A nanobody against a Macrococcus YdcF family protein

A tyrosine on one of the target's helices is the landmark of this site, with glutamates nearby and a proline a little farther along the chain. The target is a YdcF family protein from Macrococcus, possibly a single domain of it, and the binder is a nanobody of 125 residues.

Target sequence: MRNNYLSEFIFIEHIPEPADIILIPGSTEIALAKKALELYRKRYADCILISGGYNKKLAYKQTEAGFLAEYLYENGISPSAIYLDHFAQNTQQNAEFSKNICNKNNLGIKKVIIICKNYHAKRVILSYQKYFCNDCKFIIIPVVDSRNISKSTWESTDKGKALVYSEIEKIKKYFNQYPNC

Starting nanobody: QVQLVESGGGSVQAGGSLRLSCAASGQKFKFRLYGWFRQAPGKEREGVAALDTESGSTYYADSVKGRFTVSLDNAKNTVYLQMNSLKPEDTALYYCAAFYTPTEYPLEPIVYSYWGQGTQVTVSA

Co-folded model of the target and the binder:
């Protein structure tokens, strides 16, 4: 049995369209910031919110949010367009703290772009749906990270299989959702 | 390239004063936050003082309140730390830091992206 249903369950991708905000569940993956820059310059959103806290992989001991934001500032995105959460330590907190920042700043959110690592897409959607409104439209724009895992290649390596199966187990555990055959 | 260059460090007797300067250049935008941090040998870097450039709010560690004052010269993009009534326990390498966005935790080093090289302050008994 080929894992086409697992691929379709995990690797969600949409076509970009104008939205109220770009949301980024942070990591040390610079491709997230590069995609955000591209979409911002193309006018898909007027503001960007990056969520992500401490990460030992960062040489200057900055947050994931700060790290990704630095790329955007250095490429000319005004600080007035960027909101940061420095404290989230997991995907659920990325979603929760991002919603709290939107509320604090009176951002009316009905349509969101979420830029995330491609194999993370399903769990990111489920986490963000928990905190953002039920009638919000989520537009998922995945990136390929430095591990170079993709929808078409994940089964070809032990690392790719491990990552995808790990995401499936987390989705079962935290959201009681299962891929369909 | 963003550069933060500290100056004004040196040696002083207990009870004396020093004024540290941090000149900022190369930023794409006006910094929202400036912070002063210090690190003694074998210890973690700790927040000393911070300034929000938009609101004018200042923040101080309890150990320096009433003795240290942070200020900004907008025309020169230079932040200052006036250190009065210095104690031997103030001996450390002092760092300037900056960032573009506000935070509820301006004395936490992890929230800053831009750092200077540091200037040594030594206070003798």

Residues are numbered sequentially along each chain, without an antibody numbering scheme. All structures and binding effects here are computed, and only experiment could confirm them. Each candidate is an edit of the running best and is compared with it. At the outset, the nanobody's CDR1 and CDR3 loops converge on the landmark tyrosine, the target's Y73.

1. K28R, in CDR1, leaves predicted affinity about the same. The lysine lies against the target's helical E74, and the arginine keeps that contact while adding a hydrogen bond to the E74 backbone. Both side chains are long and positively charged, and the extra bond brings no evident advantage. The starting design remains the running best.

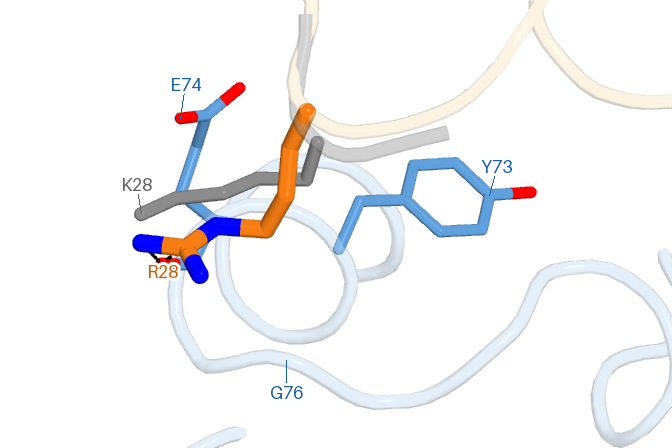
K28R beside the target's Y73, E74 and G76, with the old side chain in gray, the new one in orange and target residues in blue. The close-ups each come from a single predicted structure, whose polar contacts are dashed; the text goes by what most predictions agree on, which may be fewer bonds.

2. F29V, at the next CDR1 position, makes predicted binding far weaker. The phenylalanine spreads across the target's Y73 and the stretch formed by G76, I77, S78 and P79. With valine, the complex cannot be modelled reliably, so there are no new contacts to interpret. A short, branched side chain probably cannot cover the surface that the ring does, and F29 stays.

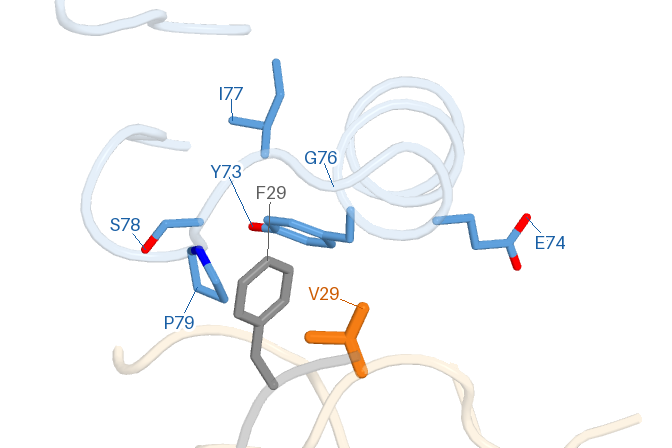
F29V with the target's Y73, E74 and the stretch from G76 to P79.

3. With Y114L, in CDR3, predicted affinity falls. The tyrosine rests against the target's E70 and hydrogen-bonds to E74, whereas leucine only grazes E70 and has no hydroxyl to offer. The binder's S113 also loses its hydrogen bond to the target's Q62. New contacts from the binder's T101, E104 and I110 do not make up the difference, and the edit is dropped.

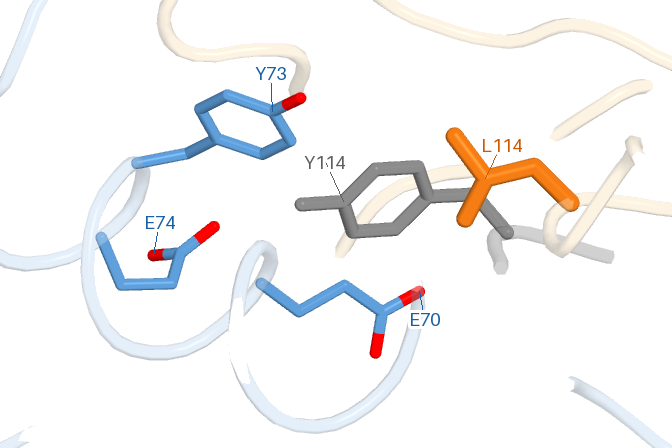
Y114L next to the target's E70, Y73 and E74.

4. K28M produces no appreciable change in predicted binding. Methionine lies along the target's E74 much as lysine does, although it carries no charge. This suggests that the positive charge at this CDR1 position contributes little, even beside a glutamate. The starting design is retained.

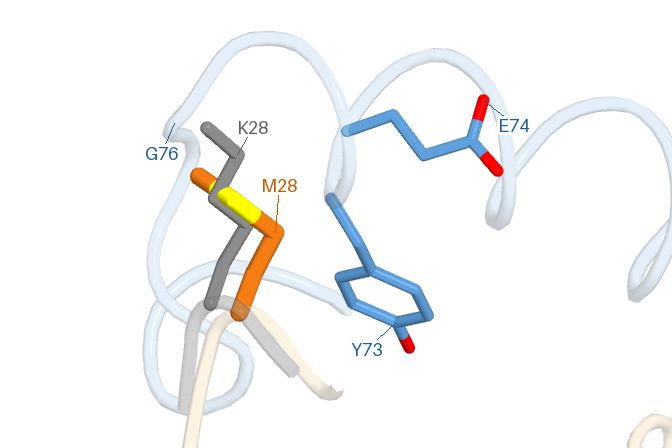
K28M near the target's Y73, E74 and G76.

5. S113V, in CDR3, gives a better predicted binder. Serine's hydrogen bond to the target's Q62 gives way to valine's contacts with the helical G66 and E70. Glycine leaves room on a helix face, which a compact nonpolar group may fill well. Elsewhere, the binder's framework residue R45 meets the target's Y60 and forms a backbone hydrogen bond with it, while the binder's I110 trades the target's Y54 for F87. The gain may be shared among these shifts. This candidate becomes the running best.

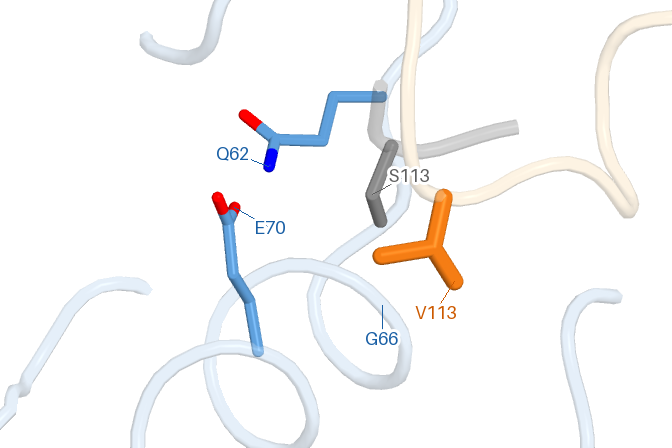
S113V with the target's Q62, G66 and E70.

6. K28R, now made alongside V113, leaves predicted affinity essentially level. Arginine leans on the target's E74 just as lysine does, this time without a backbone hydrogen bond. One long basic side chain appears to serve as well as the other, and the running best keeps K28.

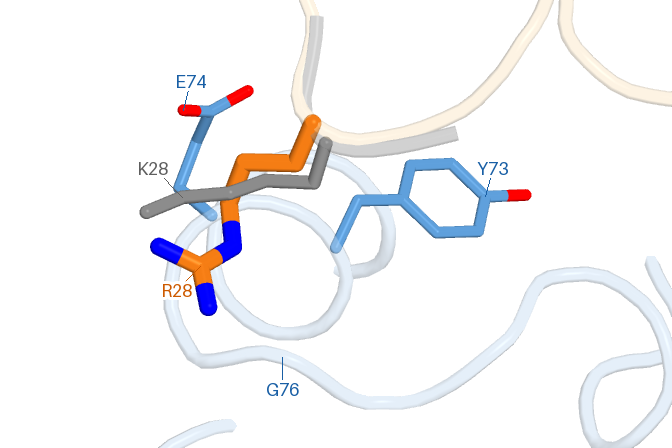
K28R beside the target's Y73, E74 and G76.

7. When F29V is made in the design carrying V113, predicted affinity falls sharply. In the running best, the phenylalanine covers the target's G76 through P79, and with valine there is again no dependable model of the complex. The improvement in CDR3 apparently cannot stand in for the CDR1 ring, so the edit is discarded.

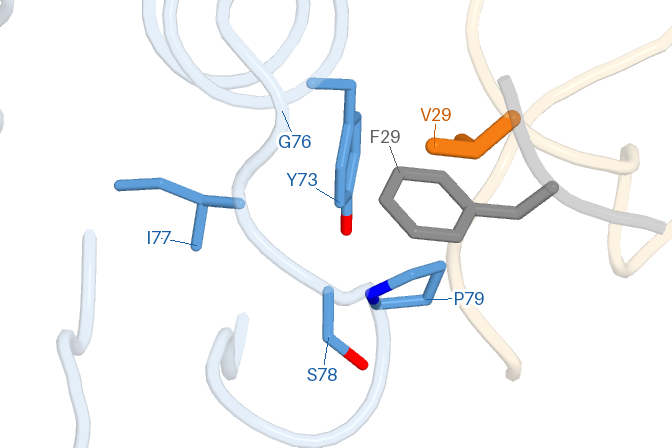
F29V with the target's Y73 and residues G76 to P79.

8. V111A, in CDR3, yields a poorer predicted binder. Valine sits against H86, in a loop of the target, while alanine makes no lasting contact with the target. The edit removes two methyl groups, which probably supply the reach needed to meet the histidine. V111 is kept.

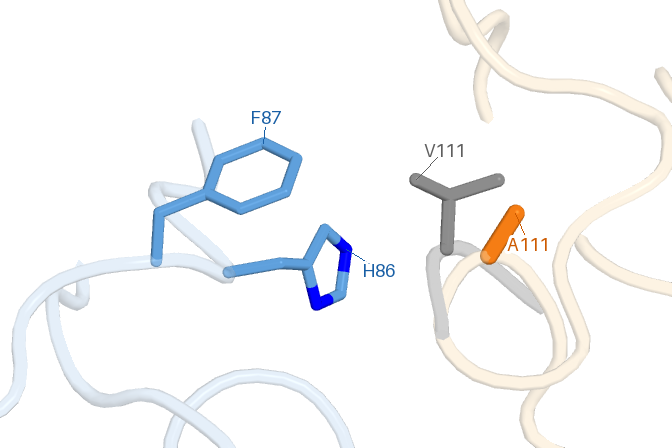
V111A near the target's H86 and F87.

9. With V111S, predicted binding is weaker. Serine also loses valine's contact with the target's H86, and its hydroxyl finds no regular partner across the interface. The binder's neighboring I110 picks up a contact with H86, but that does not compensate. Alanine and serine are both smaller than valine, so lost bulk is the simplest explanation for the two results. The running best is unchanged.

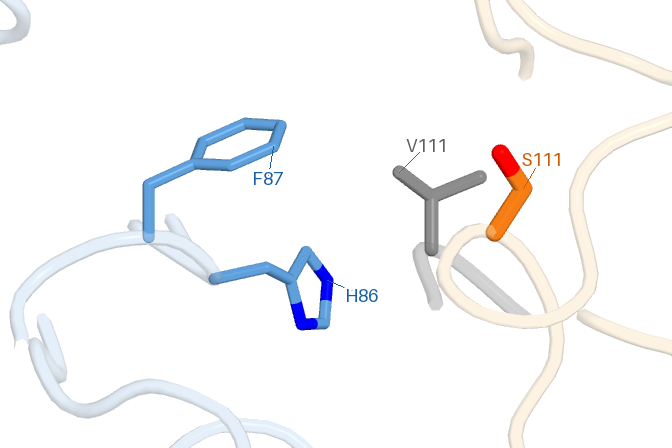
V111S near the target's H86 and F87.

10. L33Y, in CDR1, makes predicted binding far stronger. Neither the leucine nor the tyrosine is in sustained contact with the target, and the interface changes all occur elsewhere. The binder's K28 gains a hydrogen bond to the backbone of the target's E74, and the binder's I110 adds contacts with the target's Y54 and H86, although V113 lets go of the target's E70. The larger aromatic side chain may support the binding loops from within the nanobody, but the contacts alone do not establish a mechanism. The running best now carries L33Y+S113V.

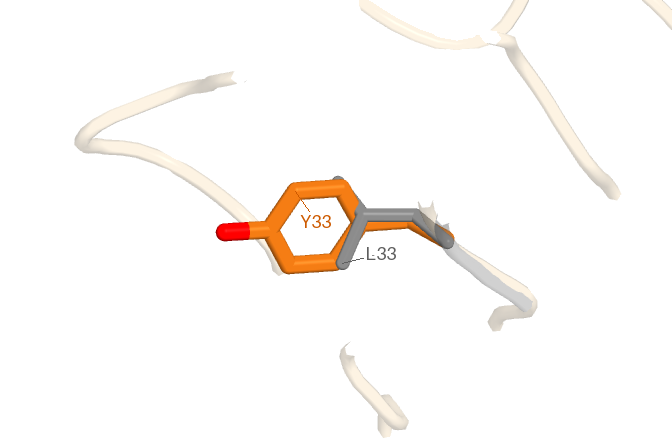
L33Y, with no target residue close enough to be drawn.

11. Y114L, made in this new background, is a much poorer predicted binder. The tyrosine now touches the target's Y73 as well as E70 and still hydrogen-bonds to E74; leucine keeps only the E70 contact. The binder also loses the hydrogen bond from Q39 to the target's Y60, and the contacts of Y105 and V111 with the target's F87 and H86. Such scattered losses suggest that the tyrosine helps to seat the whole nanobody, and it is retained.

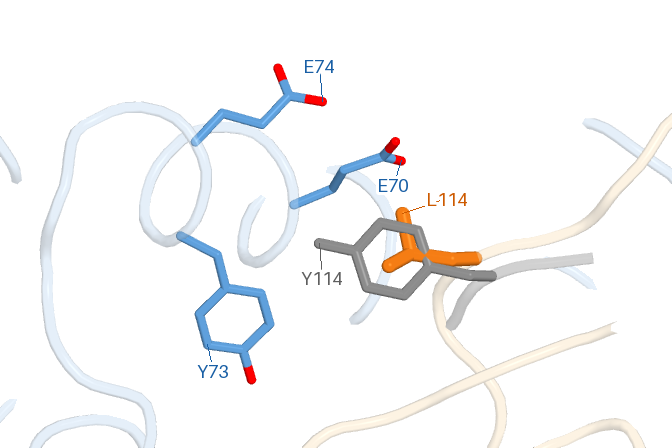
Y114L next to the target's E70, Y73 and E74.

12. K28R, on the design carrying L33Y+S113V, leaves predicted binding much as it was. Lysine already touches the target's E74 and hydrogen-bonds to its backbone, and arginine reproduces both interactions. With nothing evidently added, the running best stands.

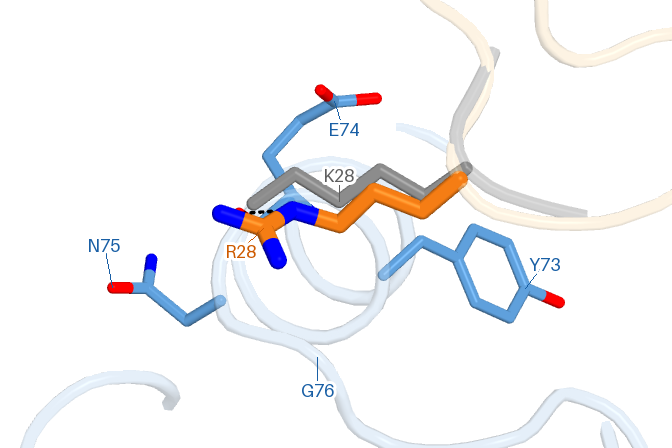
K28R with the target's Y73, E74, N75 and G76.

13. With F29W, predicted affinity holds roughly steady. Tryptophan covers the target's G76 through P79 as phenylalanine does, though it gives up the contact with Y73. A broad, flat ring is well suited to lying over backbone and proline, and either aromatic side chain seems able to do so. The larger ring offers no clear benefit, so F29 remains.

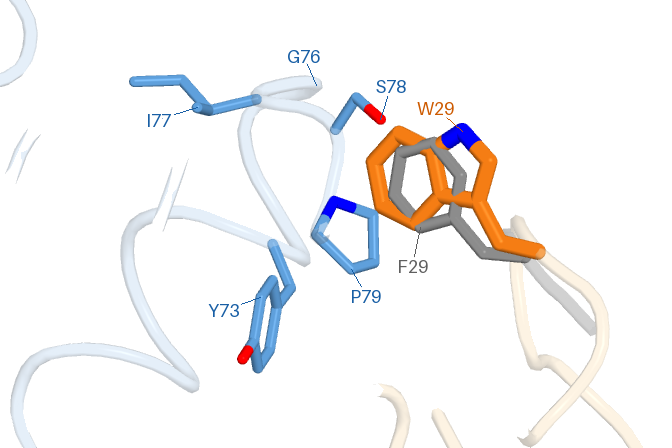
F29W with the target's Y73, G76, I77, S78 and P79.

14. F29L brings a steep fall in predicted affinity. Phenylalanine spans the target's Y73 and G76 through P79, whereas the leucine variant has no arrangement on the target that can be trusted. Leucine is hydrophobic and larger than valine, yet fares similarly. Set beside the tryptophan result, this suggests that the position needs the breadth of an aromatic ring as well as nonpolar character. The edit is set aside.

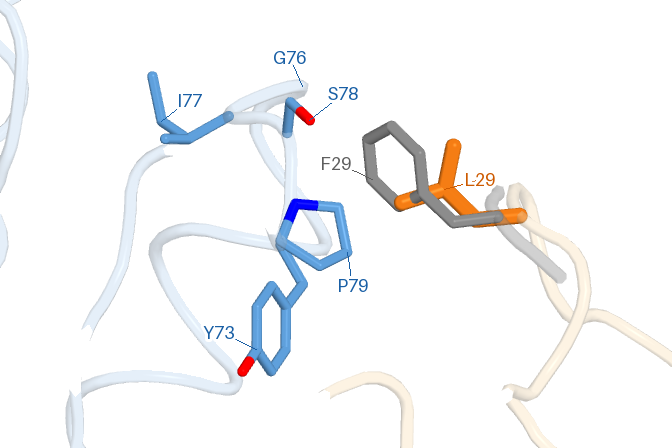
F29L with the target's Y73, G76, I77, S78 and P79.

15. With F99T, in CDR3, predicted affinity rises. In the starting design this phenylalanine touches the target's Y73, L84 and H86, but in the running best it has no persistent target contact, and threonine has none either. What changes is that the binder's T101 comes to rest against L84, on a strand of the target. Removing a bulky ring that no longer serves the interface may let the loop settle more closely. The edit is carried forward, giving a running best of L33Y+F99T+S113V.

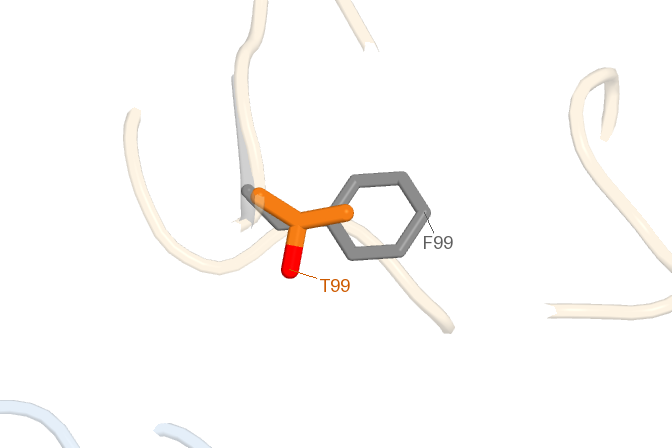
F99T, with no target residue near enough to be shown.

16. Y114N makes for weaker predicted binding. Asparagine forms a hydrogen bond to the target's E70, but loses tyrosine's bond to E74 and its ring contacts with E70 and Y73. The binder's T101 and V113 also disengage from the target's L84 and G66. Leucine offers only nonpolar surface and asparagine only a short polar group, so the position probably benefits from tyrosine's combination of ring, reach and hydroxyl. Y114 stays.

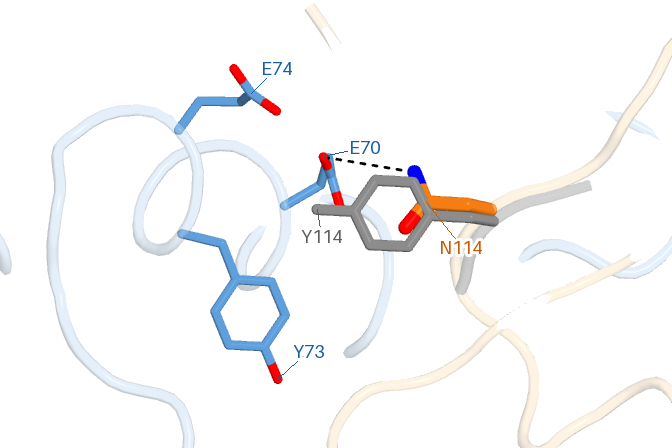
Y114N next to the target's E70, Y73 and E74.

17. V113H turns the running best into a far poorer predicted binder. Valine sits against the target's G66, while histidine touches Y73 instead, and the binder's Y114 loses its own contact with that residue. The hydrogen bond from the binder's Q39 to the target's Y60 disappears too, and a new contact between the binder's P109 and the target's K61 does not offset the losses. The imidazole is probably too bulky for the space beside G66 and crowds its neighbor. V113 is kept.

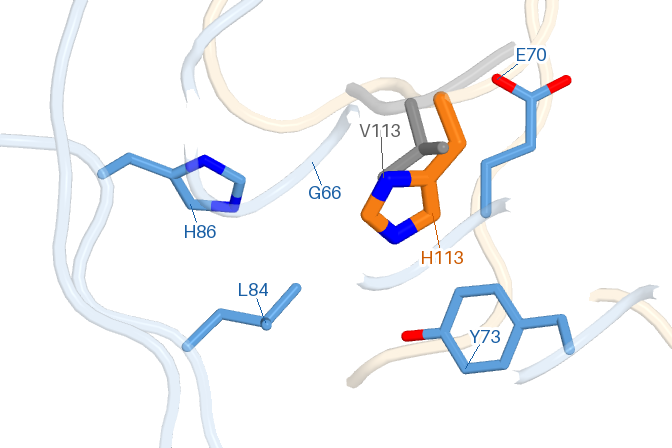
V113H with the target's G66, E70, Y73, L84 and H86.

The best design overall carries L33Y+F99T+S113V. Its predicted binding is far stronger than that of the starting nanobody, and its interface is modelled with confidence.

Final nanobody: QVQLVESGGGSVQAGGSLRLSCAASGQKFKFRYYGWFRQAPGKEREGVAALDTESGSTYYADSVKGRFTVSLDNAKNTVYLQMNSLKPEDTALYYCAATYTPTEYPLEPIVYVYWGQGTQVTVSA

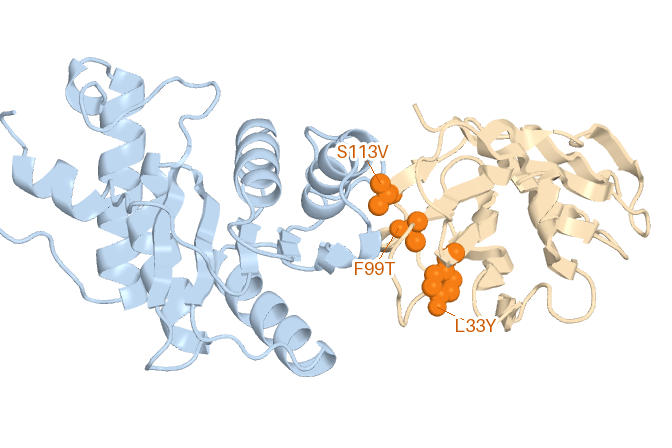
The whole final complex, with the target in pale blue, the binder in pale orange and the side chains that differ from the start as orange spheres.

For this target, the predictions favor aromatic side chains on either side of its Y73. Binder position 29 needs phenylalanine or tryptophan to cover the target's G76 through P79, and position 114 does best with tyrosine, which touches the target's E70 and Y73 and hydrogen-bonds to E74. Valine is the preferred residue of those tried at binder positions 111 and 113, against the target's H86 and G66 respectively. Position 28 is tolerant, accepting lysine, arginine or methionine. Away from direct contact, the models favor tyrosine at 33 and, in that background, threonine at 99.

Other modelled contacts complete the interface, although no edit tests them directly. The binder's framework residues Q39, E44 and R45 hydrogen-bond with the target's Y60, and its E44 and E104 form salt bridges with the target's K61 and K104. Its Y100 meets the target's Y73 and P79, while its Y105 and I110 lie against the target loop bearing H86 and F87. The changes the predictions warn against are an aliphatic side chain at binder position 29, leucine or asparagine at 114, a smaller residue at 111, and a bulky histidine at 113.